# Substitutions in a minibinder against an Lrp/AsnC family regulator

The target was an Lrp/AsnC family transcriptional regulator from Variovorax sp.

Target sequence: MDKVDRLLLDRLQRDCSTPVNDLGLMVNLSGAACWKRIQRLKSAGVITAEVALCDPAKLDRGTLAFVFVQARDHSQEWLKSFASALAQLPEVTAAYRLSGDIDYLLHVLVSDISDYDRFYQRLIRLVQLSNVSSSFAMERIKYSTAVPAQV

Starting binder sequence: MRLTELEKLMLRLIEAVARGDEALEREMKRKIEEARKKLKDDREYYRAWAKIMDYRFKLFNER

Every structure and outcome described here was predicted by computation, and none was measured.

## Y45F/F60E

Our first candidate, Y45F/F60E, had much stronger predicted binding than the starting design. Both positions lay on the binder's third helix. Y45 had only grazed the target's I113, whereas phenylalanine, lacking the hydroxyl, settled against it. F60 had rested on the target's I124, and glutamate merely brushed I124 and Y120. The binder's L13 also reached I113, and its W49 reached the target's Y116.

A snugger hydrophobic cluster may explain the gain, though neither substitution was tested alone. This candidate became the template, the best design so far and the basis for further substitutions.

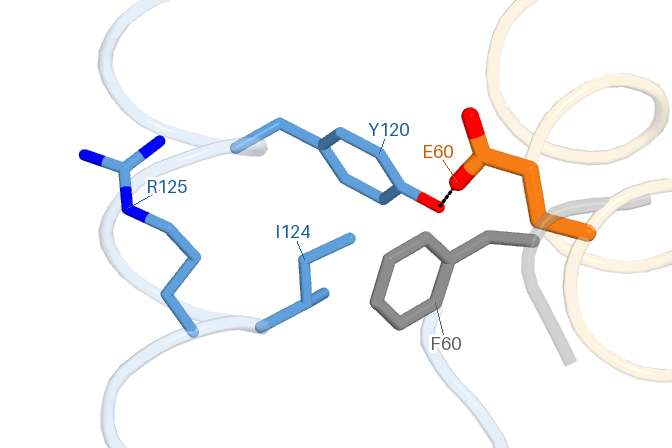
F60E is shown with the target's Y120, I124 and R125, with the old side chain in gray, the new one in orange and target residues in blue. Here and below, any dashes link polar atoms that lie close in one sampled model; a bond that most other predictions lack is treated as absent in the text.

## R43K

With R43K, predicted binding was essentially unchanged. Arginine and lysine at this third-helix position both lay against the target's M138. Each has a long aliphatic stem, which was probably all the methionine needed. We kept the template.

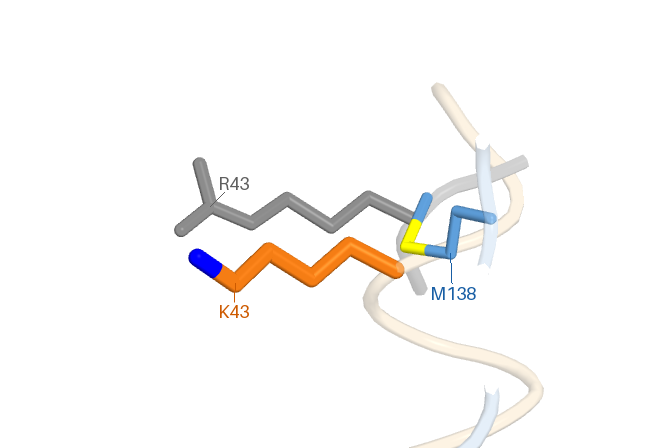
R43K is shown beside the target's M138.

## V17N/R56L/F57N

Computed binding went down sharply with V17N/R56L/F57N, and no reliable bound arrangement emerged. In the template, V17 on the first helix had leaned on the target's S114 and R118. On the third helix, R56 had formed a salt bridge with the target's D117, and F57 had covered Y120 and the strand from S130 to V132. Removing a charge pair and two nonpolar side chains together was plausibly too much, and the candidate was dropped.

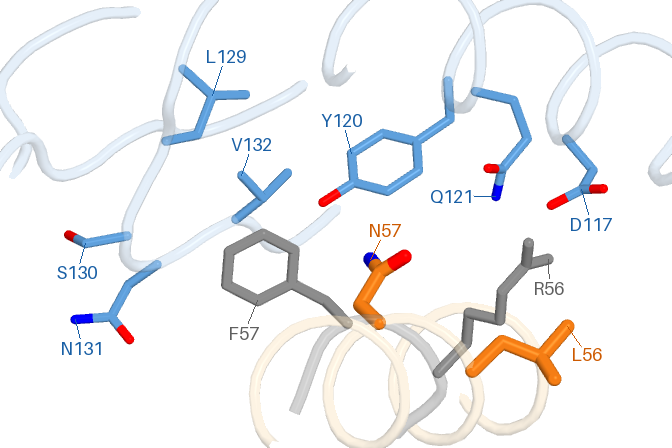
F57N and R56L appear with the target's D117, Y120, Q121 and L129 through V132.

## L13F/F57V

L13F/F57V made the modelled interaction far weaker, again without a dependable placement of the binder. L13, on the first helix, had nestled against the target's I113, where a ring might be too bulky. Valine at 57 stayed hydrophobic but was probably too short to span the target's Y120 and neighboring strand. Either could have been responsible, and neither was kept.

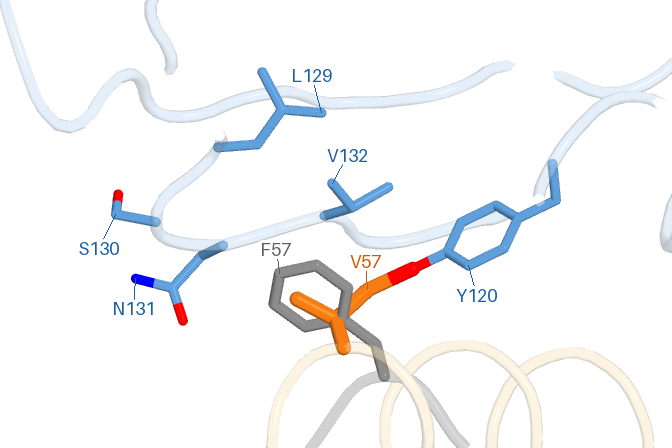
F57V is drawn with the target's Y120 and L129 through V132.

## N61K

N61K left predicted binding about where it was. Near the end of the third helix, asparagine had hydrogen-bonded to the target's R72, while lysine bonded to the backbone of the target's S130. The binder's E25 also moved against the target's S114. One polar contact seemed to substitute for another, and the template stayed.

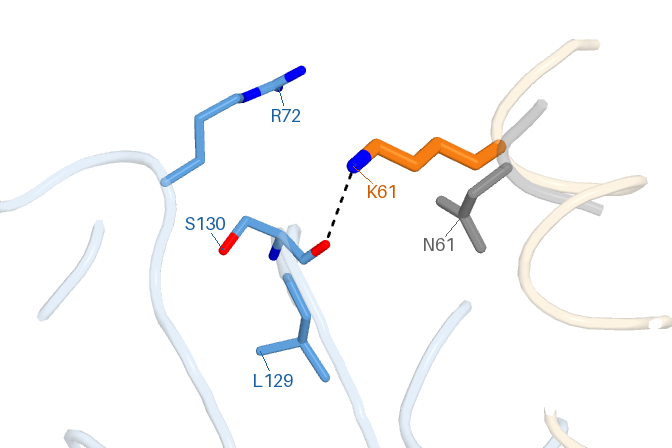
N61K is shown with the target's R72, L129 and S130.

## L13K/F57N/E60L

Predicted binding was reduced by L13K/F57N/E60L. Lysine at 13 traded contact with the target's I113 for a salt bridge to D112. Asparagine at 57 kept the target's Y120 but lost the strand, while leucine at 60 lay against Y120 and Q121.

The binder shifted, and M53 and R56 made additional contacts. On its second helix, however, E25 lost its bonds to the target's S114 and R118, and K29 lost its salt bridge to D112. The new contacts apparently could not repay those losses, so we set the candidate aside.

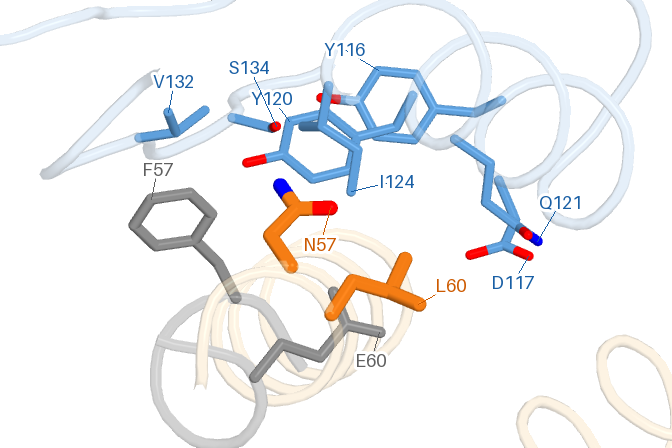
F57N and E60L appear with the target's Y116, D117, Y120, Q121, I124, V132 and S134.

## D54N/F57N

The modelled interaction got weaker with D54N/F57N. D54, on the third helix, had only skimmed the target's V132 and S133, and asparagine there found no lasting partner. At 57, the ring's broad coverage shrank to a glancing touch on the target's Y120. That larger loss made F57N the likelier cause, although it was not isolated. The template stood.

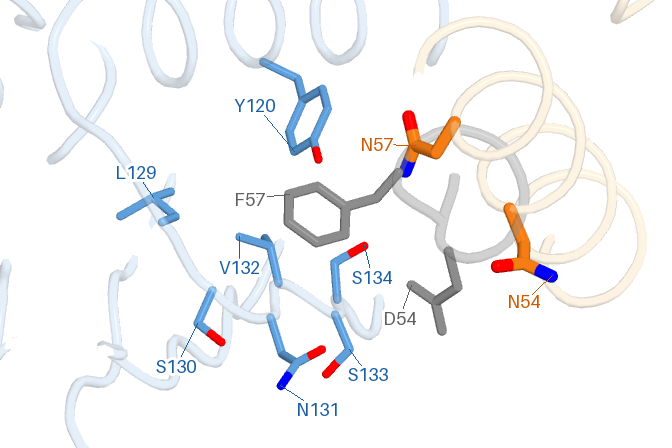
F57N and D54N are drawn with the target's Y120 and L129 through S134.

## V17A/R43T

For V17A/R43T, computed binding went down. Alanine at 17 gave up the target's S114 and R118 and scarcely reached D117, while threonine at 43 hardly met the target's M138. The binder's K29 also lost its salt bridge, although Y46 gained the target's T63 and F57 gained L129. Both replacements were probably too short for their sites, and we kept neither.

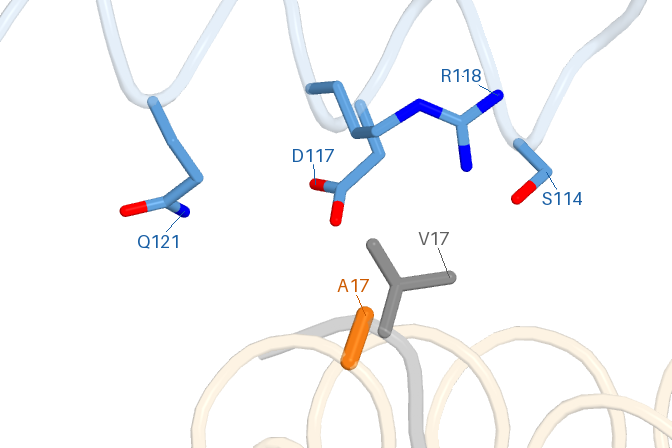
V17A is shown with the target's S114, D117, R118 and Q121.

## L13Y/N61T

L13Y/N61T gave much weaker predicted binding, with no trustworthy model of the complex. The substitutions replaced the leucine against the target's I113 and the asparagine bonded to its R72. Since position 61 had already tolerated lysine, crowding by the ring at 13 was the more suspect change, but threonine could not be cleared. The candidate was discarded.

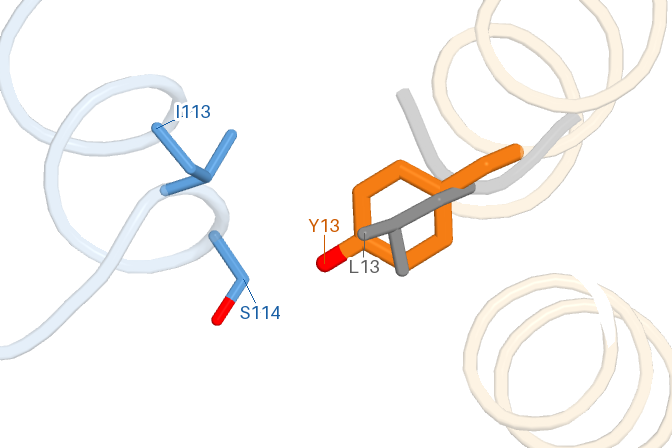
L13Y appears beside the target's I113 and S114.

## W49F

Predicted binding improved with W49F alone. In the middle of the third helix, phenylalanine met the same target residues as tryptophan had: I113, Y116 and F136. The binder's E25 also settled against the target's S114. The contacts did not clearly explain the gain, though a smaller ring may have fitted this hydrophobic patch more comfortably. This became the template.

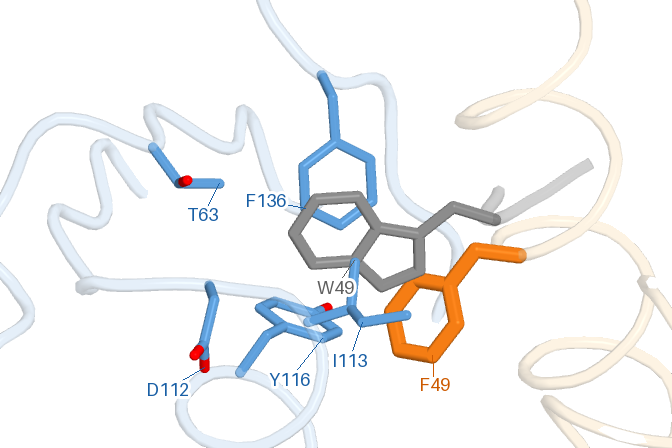
W49F is drawn with the target's T63, D112, I113, Y116 and F136.

## Y46M/D54I/R56N

With Y46M/D54I/R56N, the modelled interaction got far weaker, and the binder could not be placed with confidence. All three positions lay on the third helix. Y46 had rested on the target's F136, D54 had been marginal, and R56 had paired with the target's D117. Losing an aromatic contact along with a salt bridge offered a plausible explanation. None of these substitutions went forward.

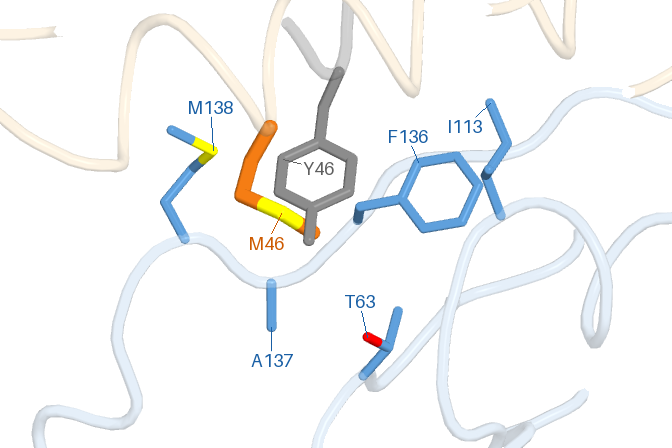
Y46M is shown with the target's T63, I113, F136, A137 and M138.

## R56V

On its own, R56V reduced predicted binding. Arginine had paired with the target's D117 and lain along Y120, whereas valine only brushed Q121. The binder's F57 gained the target's I124, but V17 and E25 no longer pressed against S114. Leaving D117 without this polar partner was a likely cost, and the template retained arginine.

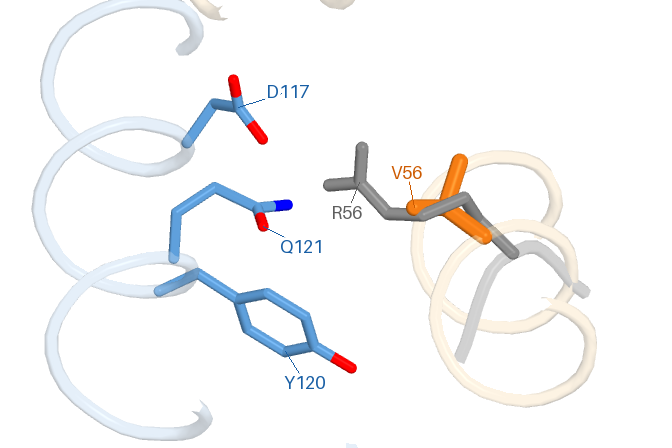
R56V appears with the target's D117, Y120 and Q121.

## L13F/K29E/F45H

Computed binding fell steeply for L13F/K29E/F45H, which yielded no credible bound position. L13 and F45 had both touched the target's I113, and K29 had formed a salt bridge with the adjacent D112. The candidate thus brought extra bulk and a more polar ring to a hydrophobic site, while putting an acid near an acid. Any of these might have hurt, and we kept the template.

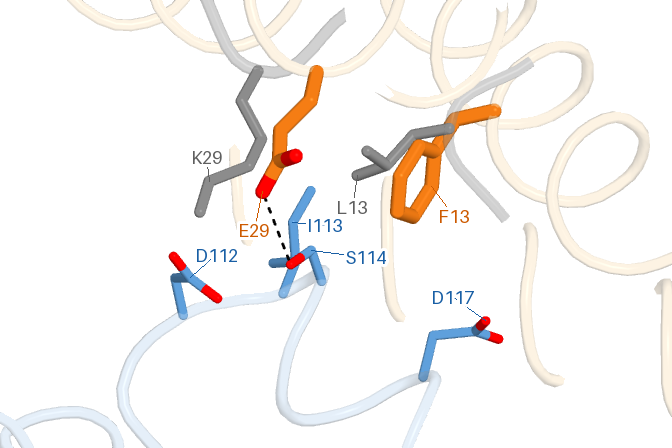
L13F and K29E are drawn with the target's D112, I113, S114 and D117.

## F49M

F49M by itself made predicted binding much weaker. Methionine still reached the target's I113 and F136 but missed Y116. Other contacts rearranged: the binder's L13 left I113 and V17 left D117, while I14, K29 and Y46 gained contacts. A flexible chain apparently could not fill this patch as a flat ring did. Phenylalanine stayed.

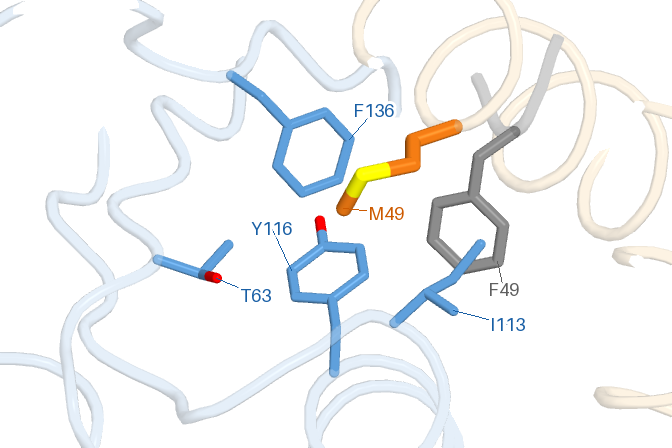
F49M is shown with the target's T63, I113, Y116 and F136.

## L3F/I14S/R56V

The modelled interaction got stronger with L3F/I14S/R56V. Position 3, in a loop, had no steady contact before or after. On the first helix, I14 had lain against the target's D117, and serine now hydrogen-bonded to both D117 and Q121. Valine at 56 gave up arginine's contacts. Nearby, the binder's M53 gained a backbone hydrogen bond to the target's Y120, and F57 reached I124, although M10 and V17 lost some contact.

Because R56V alone had lowered computed binding, its companions evidently mattered. Serine may have taken over as the polar partner of D117, but it was never tested separately. All three substitutions entered the template.

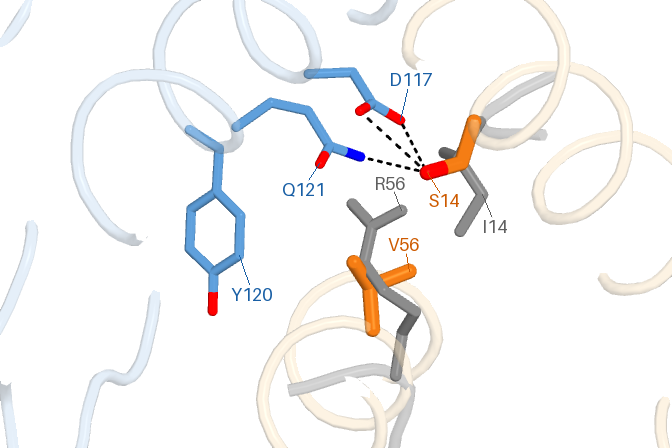
I14S and R56V appear with the target's D117, Y120 and Q121.

## K29E/F49Q/F57V

Predicted binding was greatly reduced by K29E/F49Q/F57V. Glutamate at 29 left the target's D112 for bonds with S114 and R118, while the binder's E25 lost its hold on S114. Glutamine at 49 hydrogen-bonded to the backbone of the target's I113 but, like methionine, missed Y116. Valine at 57 retained only the target's Y120 and V132. The new polar bonds seemed poor compensation for two aromatic rings, and the candidate was dropped.

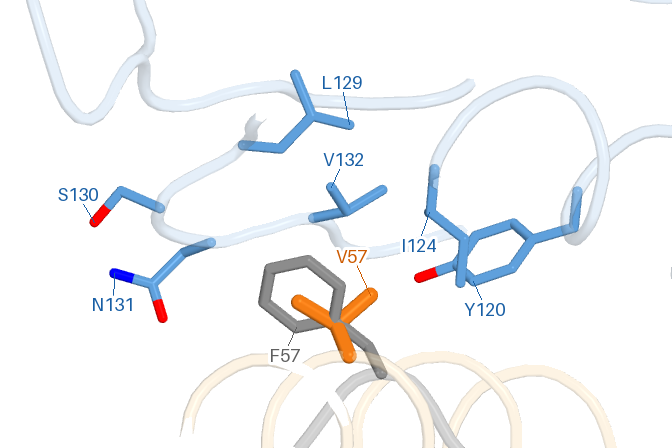
F57V is drawn with the target's Y120, I124 and L129 through V132.

## R43K

Tried on the current template, R43K again made no real difference to computed binding. Lysine preserved the contact with the target's M138. A salt bridge appeared between the binder's E60 and the target's R125, without evident benefit, so arginine remained.

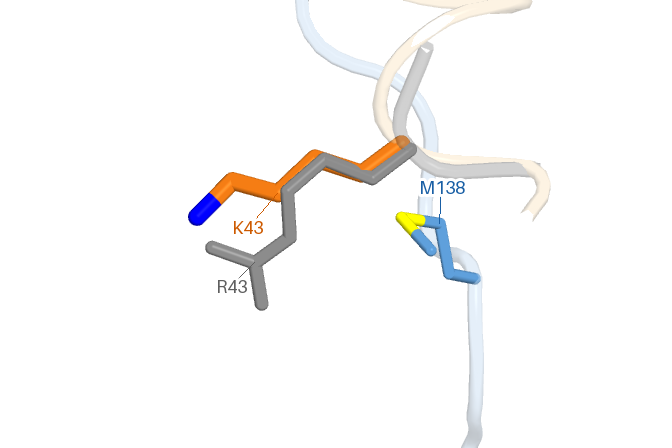
R43K is shown next to the target's M138.

## L13E/E25K

L13E/E25K left the modelled interaction much weaker. Glutamate at 13 hydrogen-bonded to the target's S114, but lost I113 and sat near the negative D117. Lysine at 25 lost the bonds to the target's S114 and R118 and now faced that positive arginine. The binder's I32 also left I113, although Y46 reached it. Repulsion at both sites probably contributed, and the template was retained.

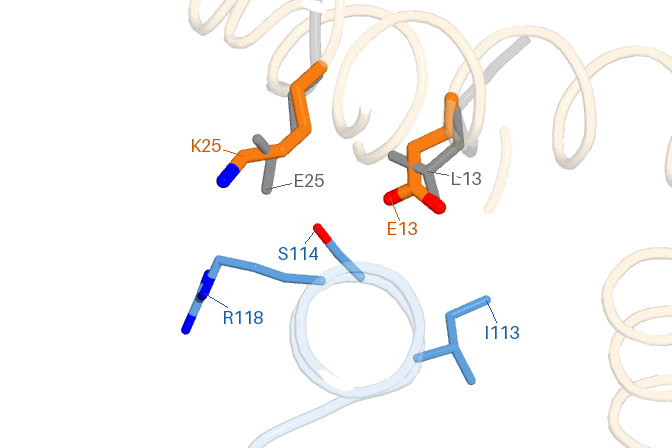
L13E and E25K appear with the target's I113, S114 and R118.

## The final design

The best design carried L3F/I14S/Y45F/W49F/R56V/F60E. Its predicted binding was far stronger than that of the start, and its interface was modelled with confidence.

Final binder sequence: MRFTELEKLMLRLSEAVARGDEALEREMKRKIEEARKKLKDDREFYRAFAKIMDYVFKLENER

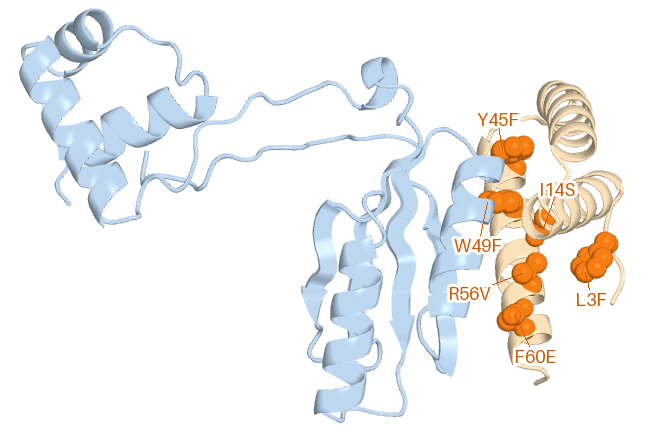
The final complex shows the target in pale blue and the binder in pale orange, with side chains that differ from the start as orange spheres.

## What this target wanted from a binder

The predictions favored a close hydrophobic fit around the target's I113, Y116 and F136. The clearest case was binder position 49, where phenylalanine outperformed both tryptophan and methionine. The binder's L13, I32, F45 and Y46 surrounded this patch, and M53 continued along the target's helix. Farther on, F57 spanned the target's Y120, I124 and adjacent strand. Every candidate replacing L13 or F57 had weaker predicted binding, although each also carried other substitutions.

Around that core, the models favored complementary polar groups: binder E25 for the target's S114 and R118, K29 for D112, and a partner for D117, either R56 or S14. Binder V17 supplied nonpolar contact beside R118. Position 43 accepted either arginine or lysine, and 61 either asparagine or lysine.

The predictions argued against rings or charges at binder position 13, nonaromatic side chains at 49 and 57, shorter ones at 17 and 43, and charge reversals at 25 and 29. Most of those warnings came from combined substitutions. Across the candidates, they favored keeping the aromatic core intact over trading it for new hydrogen bonds or salt bridges.